Replacements in an antibody Fv modelled against a RiboL-PSP-HEPN protein

The target was a RiboL-PSP-HEPN domain-containing protein from Rhodobacterales, possibly a single domain of it.

Target sequence: MLPVLKQMMMVNVQQEATILAGFEVNYSKTDEHPSGADRLFKVMMRFEFSLKEIGYCQTARNQNAEVDWDRFANESLGVPFFDAIKAAGDVNVLLQTPPKRQIVDGQGYLNWEQVGAVSNIQELIGSLRRVRNNLFHGGKSGDPDKDRNDELVGNALSLIDAILQHDHDLRMMFEGNY

Starting Fv, numbered sequentially along each chain: VH: EVQLVESGGGLIQPGGSLRLSCVVSGFIVSRKFMSWIRQAPGKGLEWVSVILQSGRTFYADSVKGRFTISRDSSQNTLYLQMNSLRAEDTAVYYCARLQPPGSAWGQGTLVTVSS VL: DIQMTQSPSPLSASVGDRVTITCQASQDISYRLNWYQQKPGKAPKLLIHDASNLEAGVPSRFSGSGSGTDFTFTISSLQPEDIATYYCQQDRTFSQTFGGGTKVEIK

The predicted pose of the binder on its target:
Amino acid sequence: MLPVLKQMMMVNVQQEATILAGFEVNYSKTDEHPSGADRLFKVMMRFEFSLKEIGYCQTARNQNAEVDWDRFANESLGVPFFDAIKAAGDVNVLLQTPPKRQIVDGQGYLNWEQVGAVSNIQELIGSLRRVRNNLFHGGKSGDPDKDRNDELVGNALSLIDAILQHDHDLRMMFEGNY
Amino acid sequence: EVQLVESGGGLIQPGGSLRLSCVVSGFIVSRKFMSWIRQAPGKGLEWVSVILQSGRTFYADSVKGRFTISRDSSQNTLYLQMNSLRAEDTAVYYCARLQPPGSAWGQGTLVTVSS
Amino acid sequence: DIQMTQSPSPLSASVGDRVTITCQASQDISYRLNWYQQKPGKAPKLLIHDASNLEAGVPSRFSGSGSGTDFTFTISSLQPEDIATYYCQQDRTFSQTFGGGTKVEIK
Repeated sequence: MLPVLKQMMMVNVQQEATILAGFEVNYSKTDEHPSGADRLFKVMMRFEFSLKEIGYCQTARNQNAEVDWDRFANESLGVPFFDAIKAAGDVNVLLQTPPKRQIVDGQGYLNWEQVGAVSNIQELIGSLRRVRNNLFHGGKSGDPDKDRNDELVGNALSLIDAILQHDHDLRMMFEGNY
Repeated sequence: EVQLVESGGGLIQPGGSLRLSCVVSGFIVSRKFMSWIRQAPGKGLEWVSVILQSGRTFYADSVKGRFTISRDSSQNTLYLQMNSLRAEDTAVYYCARLQPPGSAWGQGTLVTVSS
Repeated sequence: DIQMTQSPSPLSASVGDRVTITCQASQDISYRLNWYQQKPGKAPKLLIHDASNLEAGVPSRFSGSGSGTDFTFTISSLQPEDIATYYCQQDRTFSQTFGGGTKVEIK
């Protein structure tokens, strides 16, 4: 964490105590998030920004820019990277027991769908994105399986580290020395 | 099969302007960091400028405000607009993709700034 | 901009000699240092990236080491075809500055 951001966060905590002060919120369910989740959010913010800066972006609705994850997976990483990451053994949880999908089932209930083992780089990148999405969008609030969630976050960070070692342009942009 | 071909060099008076072009084949310029590097006669290599895939640009202090790097993705061409030229800008100018694997360089184009 | 200082410049050696070129950065550049070879009248050629990683097709007599501010390039046994000027270059920042070069000559 950059020193300037840490100082701003400390000031913002005091202001946050004033903002929303009319609500009695039990944040303990959010505070029960996996080890490394805060680092993953910061890392993902830099990672996605950097992907767009090195040209892996596409046009979404109303010309909004979003990351072109499929093109990144295919053009930068590909089968050789996928074979190497499998052989390294650092992300086995993402590969073998990837994060579940949160769905609305046929009865209209919020539920979880199992996802089979990852068989290609696009599915591995999809699993990376799902770790972040499940945490950020509240799907894991109060989840009792902390050990598994810690493994998923750890694997996500390990995968990003391997990607940054692989893609020179991405790493240069990610490091932020401009 | 990668080729980078610079053109647009020549003799110019101080204060003048030139635009260098670099036509690229074998890869897409908008998908790589693309750079200009120069080498004065008998001297070392000097980094000049880079353009990122996003269009973000960076310049050496010696050329900031005078030189502008750009590209035309439809023609797969990199440009360097050089204004307010000085004698110390005299050099062979290379376009390059500096990032591994390997590097790809053009043959260079000579710019001479002399009265 | 980060200043890159190479030494020696120039360098004379005999065929078969071990040749060592050093490069010093004005600030910490981690491992982000590359080595280029330039023969007269030719564009530079990348030999080593990220301080120590040989490019494909580069003979194993070439090697690089170092991190932080101090880096070393070595030719273990100088060959006649290695006569060239060698440059270090940092890419820790987008101002990808080069060293001043070391011209290697045969005695």

Every structure and binding outcome here came from computation, and nothing was measured.

With VH R56K + VL Y31D, the first mutant was predicted to engage the target about as well as the starting design, which served as the baseline. In CDR-H2, lysine kept the salt bridge that arginine had made to target E53 and also packed against it. In CDR-L1, tyrosine had rested against target R171 and hydrogen-bonded to it, and aspartate offered a salt bridge instead. Each site thus kept a chemically suitable partner, which may explain the tie. The baseline stayed.

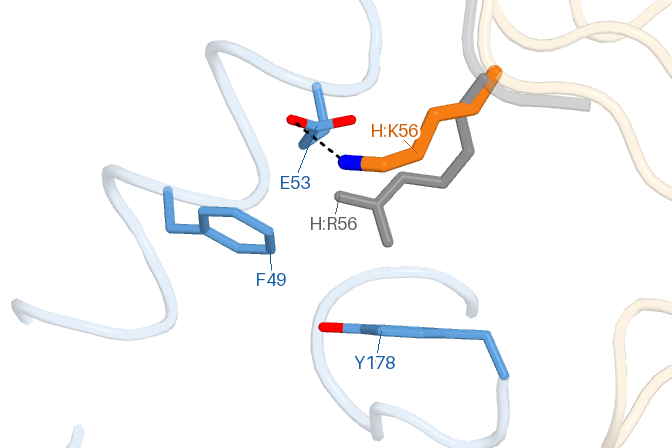
VH R56K with target F49, E53 and Y178, showing the old side chain in gray, the new one in orange and target residues in blue. These views use one predicted model apiece and draw its polar contacts as dashes; the text follows the consensus of the predictions, so the two can differ.

Incorporating VL R32K + VL F94T reduced predicted affinity. R32, in CDR-L1, had formed a salt bridge with target E175 while lying near the like-charged target R171. F94, in CDR-L3, had packed against target M172, M173 and Y178. The mutant could not be placed reliably on the target, so its contacts were unknown. Lysine preserves charge, whereas threonine removes much of a hydrophobic surface. That made F94T the likelier cause, though only by inference. Neither replacement was kept.

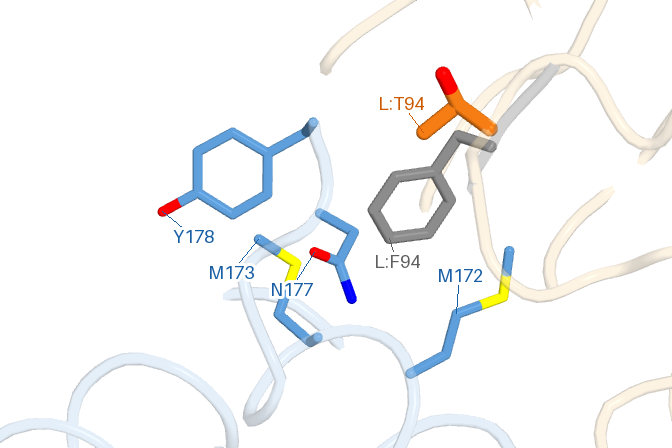
VL F94T, laid onto the earlier design's pose, with target M172, M173, N177 and Y178.

Against the baseline, VL D91E + VL Q96F came out better in the prediction. Both positions lie in CDR-L3. D91 had only grazed target M172, but glutamate, one methylene longer, packed against it and hydrogen-bonded to target H168. F96 met M172 as glutamine had, now with an aromatic ring, a natural partner for methionine's nonpolar side chain. VH Q99 also came to rest against H168. The credit could not be divided, and both replacements entered the baseline.

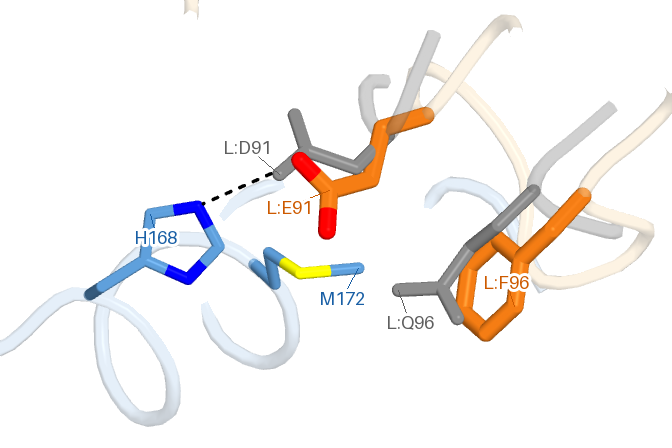
VL D91E + VL Q96F with target H168 and M172.

When the binder took on VL R32Y, its modelled engagement was roughly preserved. Tyrosine gave up the salt bridge to target E175, but hydrogen-bonded to that glutamate and packed against it. It also removed a positive charge from beside target R171. The lost attraction and the relieved repulsion may have offset each other, and a charge here appeared dispensable. The baseline retained R32.

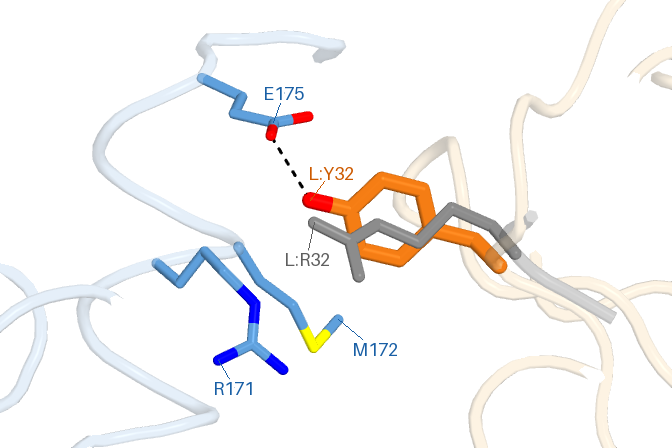
VL R32Y with target R171, M172 and E175.

Introducing VL E91L lowered predicted affinity. Leucine could not make glutamate's hydrogen bond to target H168 and hardly reached target M172. VH Q99 also left H168. Its new hydrogen bond to target D169, and new packing of VL R92 on target N177, did not compensate. This single replacement suggested that position 91 needed a polar tip with enough reach, despite the methionine nearby. E91 stayed.

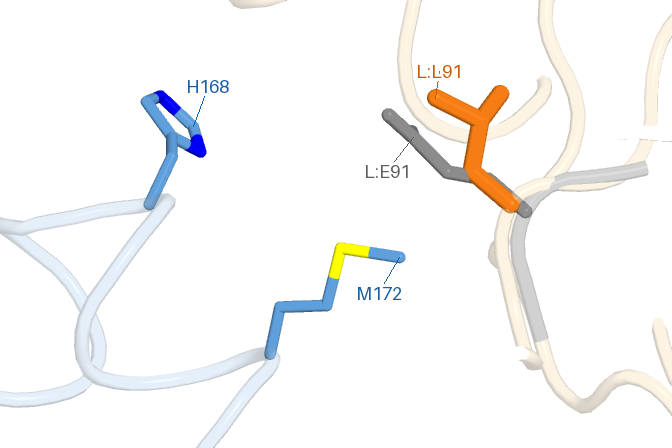
VL E91L with target H168 and M172.

The prediction for VL F94Y was worse than for the baseline. Tyrosine retained the packing against target M172, M173 and Y178 and added a hydrogen bond to the M172 backbone. Elsewhere, VH S54 lost a hydrogen bond to the backbone of target E53. The local contacts did not explain the decline. Perhaps the hydroxyl was costly to bury or nudged the pose, a reminder that an added hydrogen bond need not be a net gain. F94 was retained.

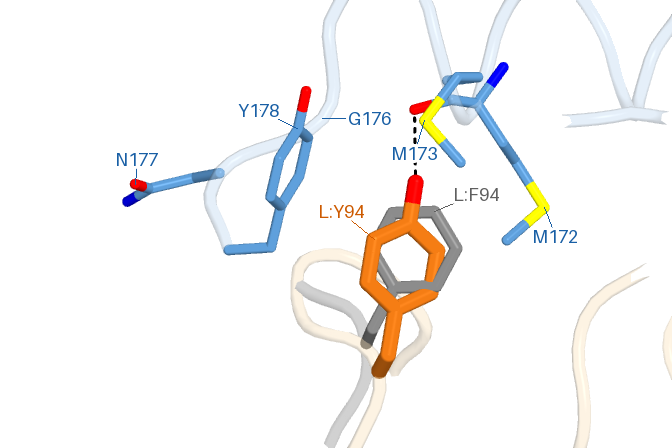
VL F94Y with target M172, M173, G176, N177 and Y178.

Given VH F33D + VH P100I, the binder was expected to engage the target far less well. F33, in CDR-H1, had packed against target I54, D169 and M172, and P100, in CDR-H3, against target H168. No trustworthy pose emerged for the mutant. Aspartate would put a negative charge beside D169 and strip away hydrophobic surface, while losing proline could loosen the loop. Either might have been responsible, and both were discarded.

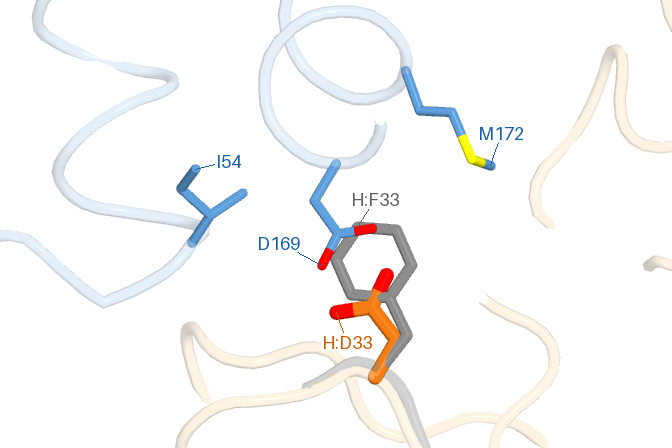
VH F33D, laid onto the earlier design's pose, with target I54, D169 and M172.

Incorporating VH F33Y + VL R32L weakened predicted binding. Y33 hydrogen-bonded to target D169 and packed on it, but no longer covered target I54 or M172. L32 gave up the salt bridge to target E175 and lay against target H168, while VL R92 paired with E175. VH Q53 lost its hydrogen bond to D169, and VH Q99 and P100 both left H168. The interface had rearranged, possibly at the expense of useful packing, and neither replacement could be singled out. The baseline was unchanged.

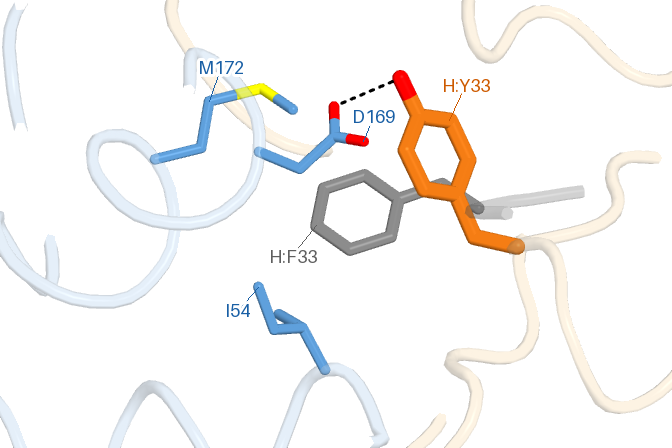
VH F33Y with target I54, D169 and M172.

Compared with the baseline, VL F96I fared worse in the model. Phenylalanine had packed against target M172, whereas isoleucine made no lasting contact with the target. Gains elsewhere, including a salt bridge from VL R92 to target E175, did not make up for it. Hydrophobicity alone therefore seemed insufficient, and the shorter, branched side chain probably lacked the reach. F96 stayed.

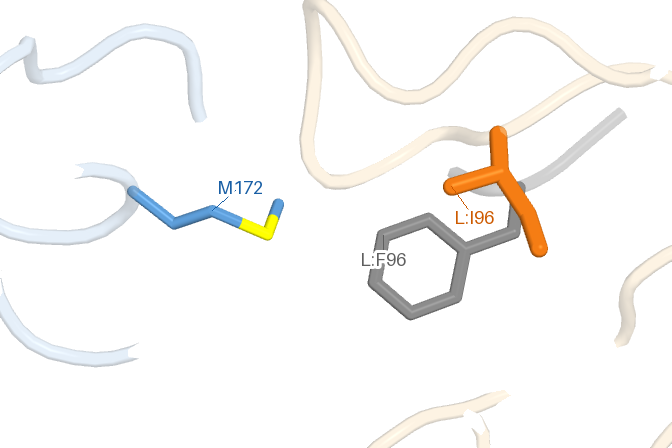
VL F96I with target M172.

Once the binder took on VH Q53T + VH Q99L, its predicted engagement was enhanced. In CDR-H2, Q53 had packed on target I54 and G55 and hydrogen-bonded to target D169, and threonine kept only the I54 contact. In CDR-H3, leucine extended position 99's packing from target H168 to D169. That aspartate also gained a salt bridge from VH R97 and a backbone hydrogen bond with VH F33, although VH S54 lost its hydrogen bonds to target E53. Withdrawing the glutamines may have let D169 find a stronger, charged partner. Both replacements were carried forward, their separate contributions unknown.

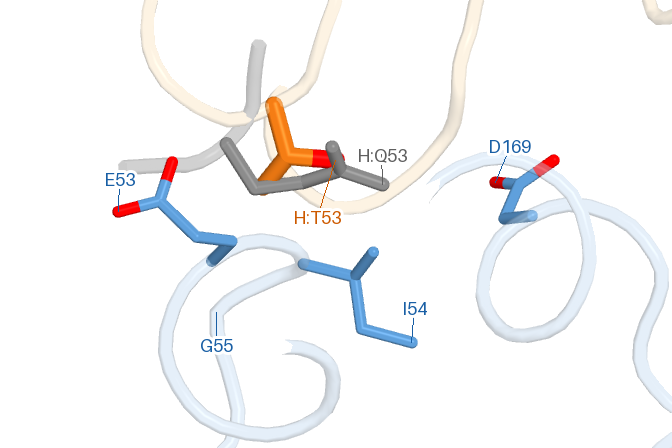
VH Q53T with target E53, I54, G55 and D169.

Adding VH S54D + VL F96Y reduced predicted affinity. S54, in CDR-H2, had by then only brushed target E53, and aspartate placed a like charge beside it. Y96 still packed on target M172. Elsewhere, the salt bridge from VH R97 to target D169 disappeared, as did the packing of VH L99 on D169 and of VH F33 on target I54. Charge repulsion was a plausible cause, but the tyrosine hydroxyl could not be excluded. Neither replacement was adopted.

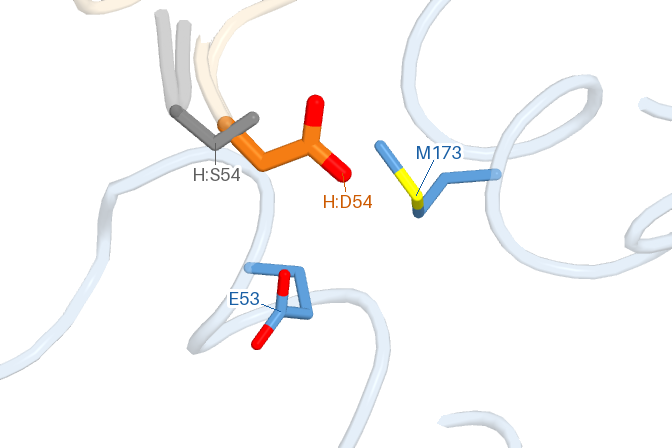
VH S54D with target E53 and M173.

Set against the baseline, VH S54N was predicted to bind better. Asparagine restored a hydrogen bond to target E53. VH T53 gained one to the backbone of target I54, and VH L99 reached target M172, while VH F33 left target M173. Asparagine is about the size of aspartate, but it is neutral and can donate a hydrogen bond to a carboxylate. Together with its greater reach than serine, that likely explained the gain. N54 joined the baseline.

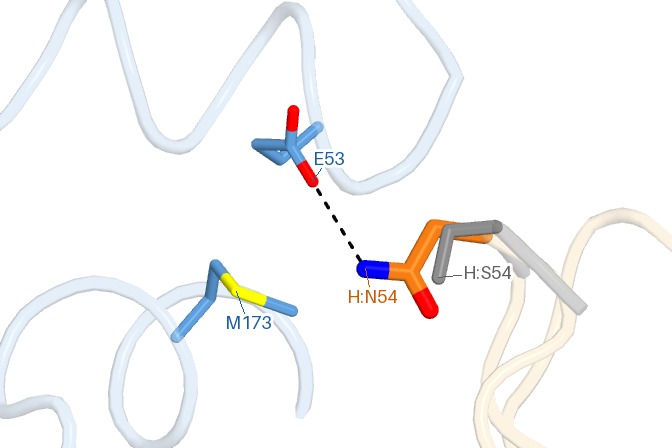
VH S54N with target E53 and M173.

If the binder carried VL F94L + VL F96W, its engagement was expected to stay about the same. F94 had been packing on target M172, N177 and Y178, and leucine kept M172 and Y178. Tryptophan maintained position 96's contact with M172. VH F33 moved onto that methionine as VH L99 left it and target D169. The patch seemed to accept different large hydrophobic side chains, although one replacement may have compensated for the other. The baseline kept both phenylalanines.

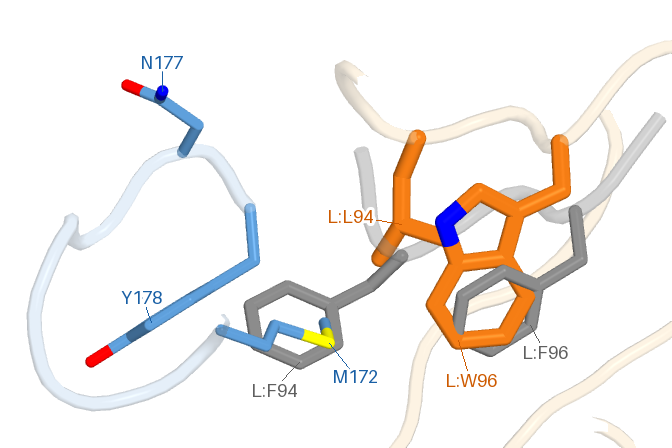
VL F94L + VL F96W with target M172, N177 and Y178.

Incorporating VH R97K + VL D50E sharply reduced predicted affinity. K97, in CDR-H3, still formed a salt bridge with target D169. E50, in CDR-L2, still formed one with target R171 and also packed on target H168. The losses fell on neighbours: VL E91 lost the salt bridge it had by then formed with R171, VL R92 lost its bridge to target E175, and VH L99 left D169. Preserving charge did not preserve geometry, and the longer E50 may have displaced E91. The contacts only partly explained so large a drop, and the pair was rejected.

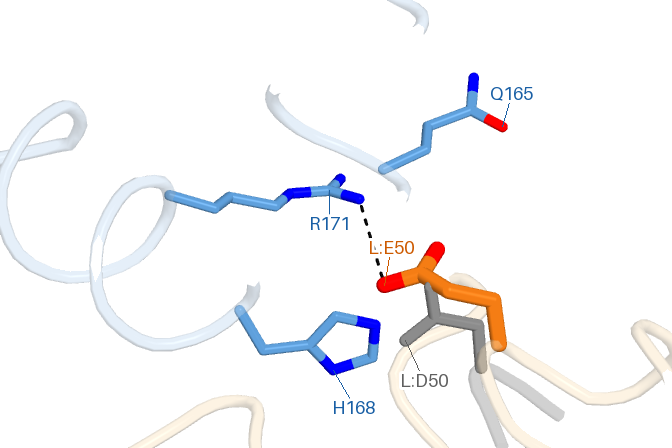
VL D50E with target Q165, H168 and R171.

Relative to the baseline, VH P101E + VL E91S was predicted to be worse. P101, in CDR-H3, had packed on target H166. Glutamate instead packed on target D167 and H168 and hydrogen-bonded to H168, but brought its charge close to D167 and target D169. VH P100 lost its backbone hydrogen bond to H168. S91 scarcely reached target M172 and gave up glutamate's contacts with H168 and target R171. Both replacements had plausible costs, and neither was kept.

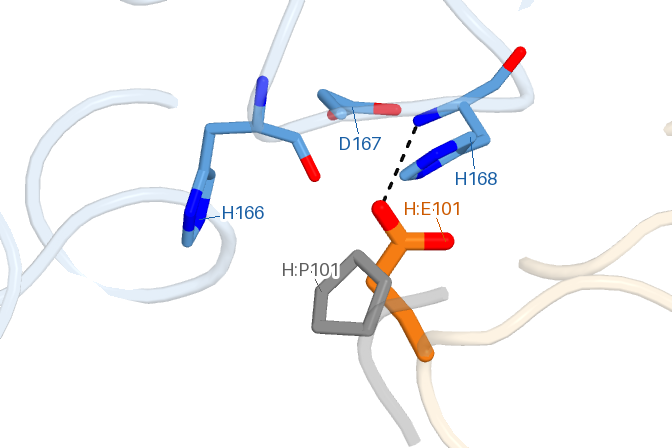
VH P101E with target H166, D167 and H168.

The best design overall carried VH Q53T + VH S54N + VH Q99L + VL D91E + VL Q96F. It was predicted to bind far better than the start, with a confidently modelled interface.

Final design: VH: EVQLVESGGGLIQPGGSLRLSCVVSGFIVSRKFMSWIRQAPGKGLEWVSVILTNGRTFYADSVKGRFTISRDSSQNTLYLQMNSLRAEDTAVYYCARLLPPGSAWGQGTLVTVSS VL: DIQMTQSPSPLSASVGDRVTITCQASQDISYRLNWYQQKPGKAPKLLIHDASNLEAGVPSRFSGSGSGTDFTFTISSLQPEDIATYYCQQERTFSFTFGGGTKVEIK

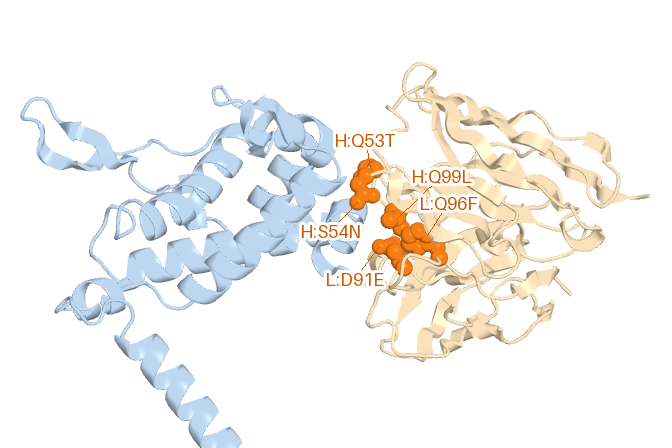
The whole final complex, with the target in pale blue, the binder in pale orange and side chains that differ from the start as orange spheres.

Taken together, the predictions favored a binder that covered the target's largely helical stretch from H166 to E175, the adjoining N177 and Y178, and the E53 and I54 patch. Around target M172, they favored large hydrophobic side chains: a ring at VL 96, phenylalanine or perhaps leucine at VL 94, and leucine at VH 99. The best design also kept VH F33 against target I54 and D169, and prolines at VH 100 and 101 against target H168 and H166.

Among polar contacts, the predictions favored VH R97 opposite target D169, VL D50 and E91 opposite target R171, and a neutral donor, VH N54, beside target E53. VL E91 also reached target H168, and leucine could not stand in for it. Target E175 paired with VL R92 and R32, the latter replaceable by tyrosine, while VH R31 bridged to target E75.

The predictions argued against isoleucine at VL 96 and tyrosine at VL 94. Less certainly, since these came from paired replacements, they disfavored acidic side chains near target E53, D167 or D169, small polar residues at VL 91 or 94, and changes in side-chain length at VH 97 and VL 50, even with the charge preserved.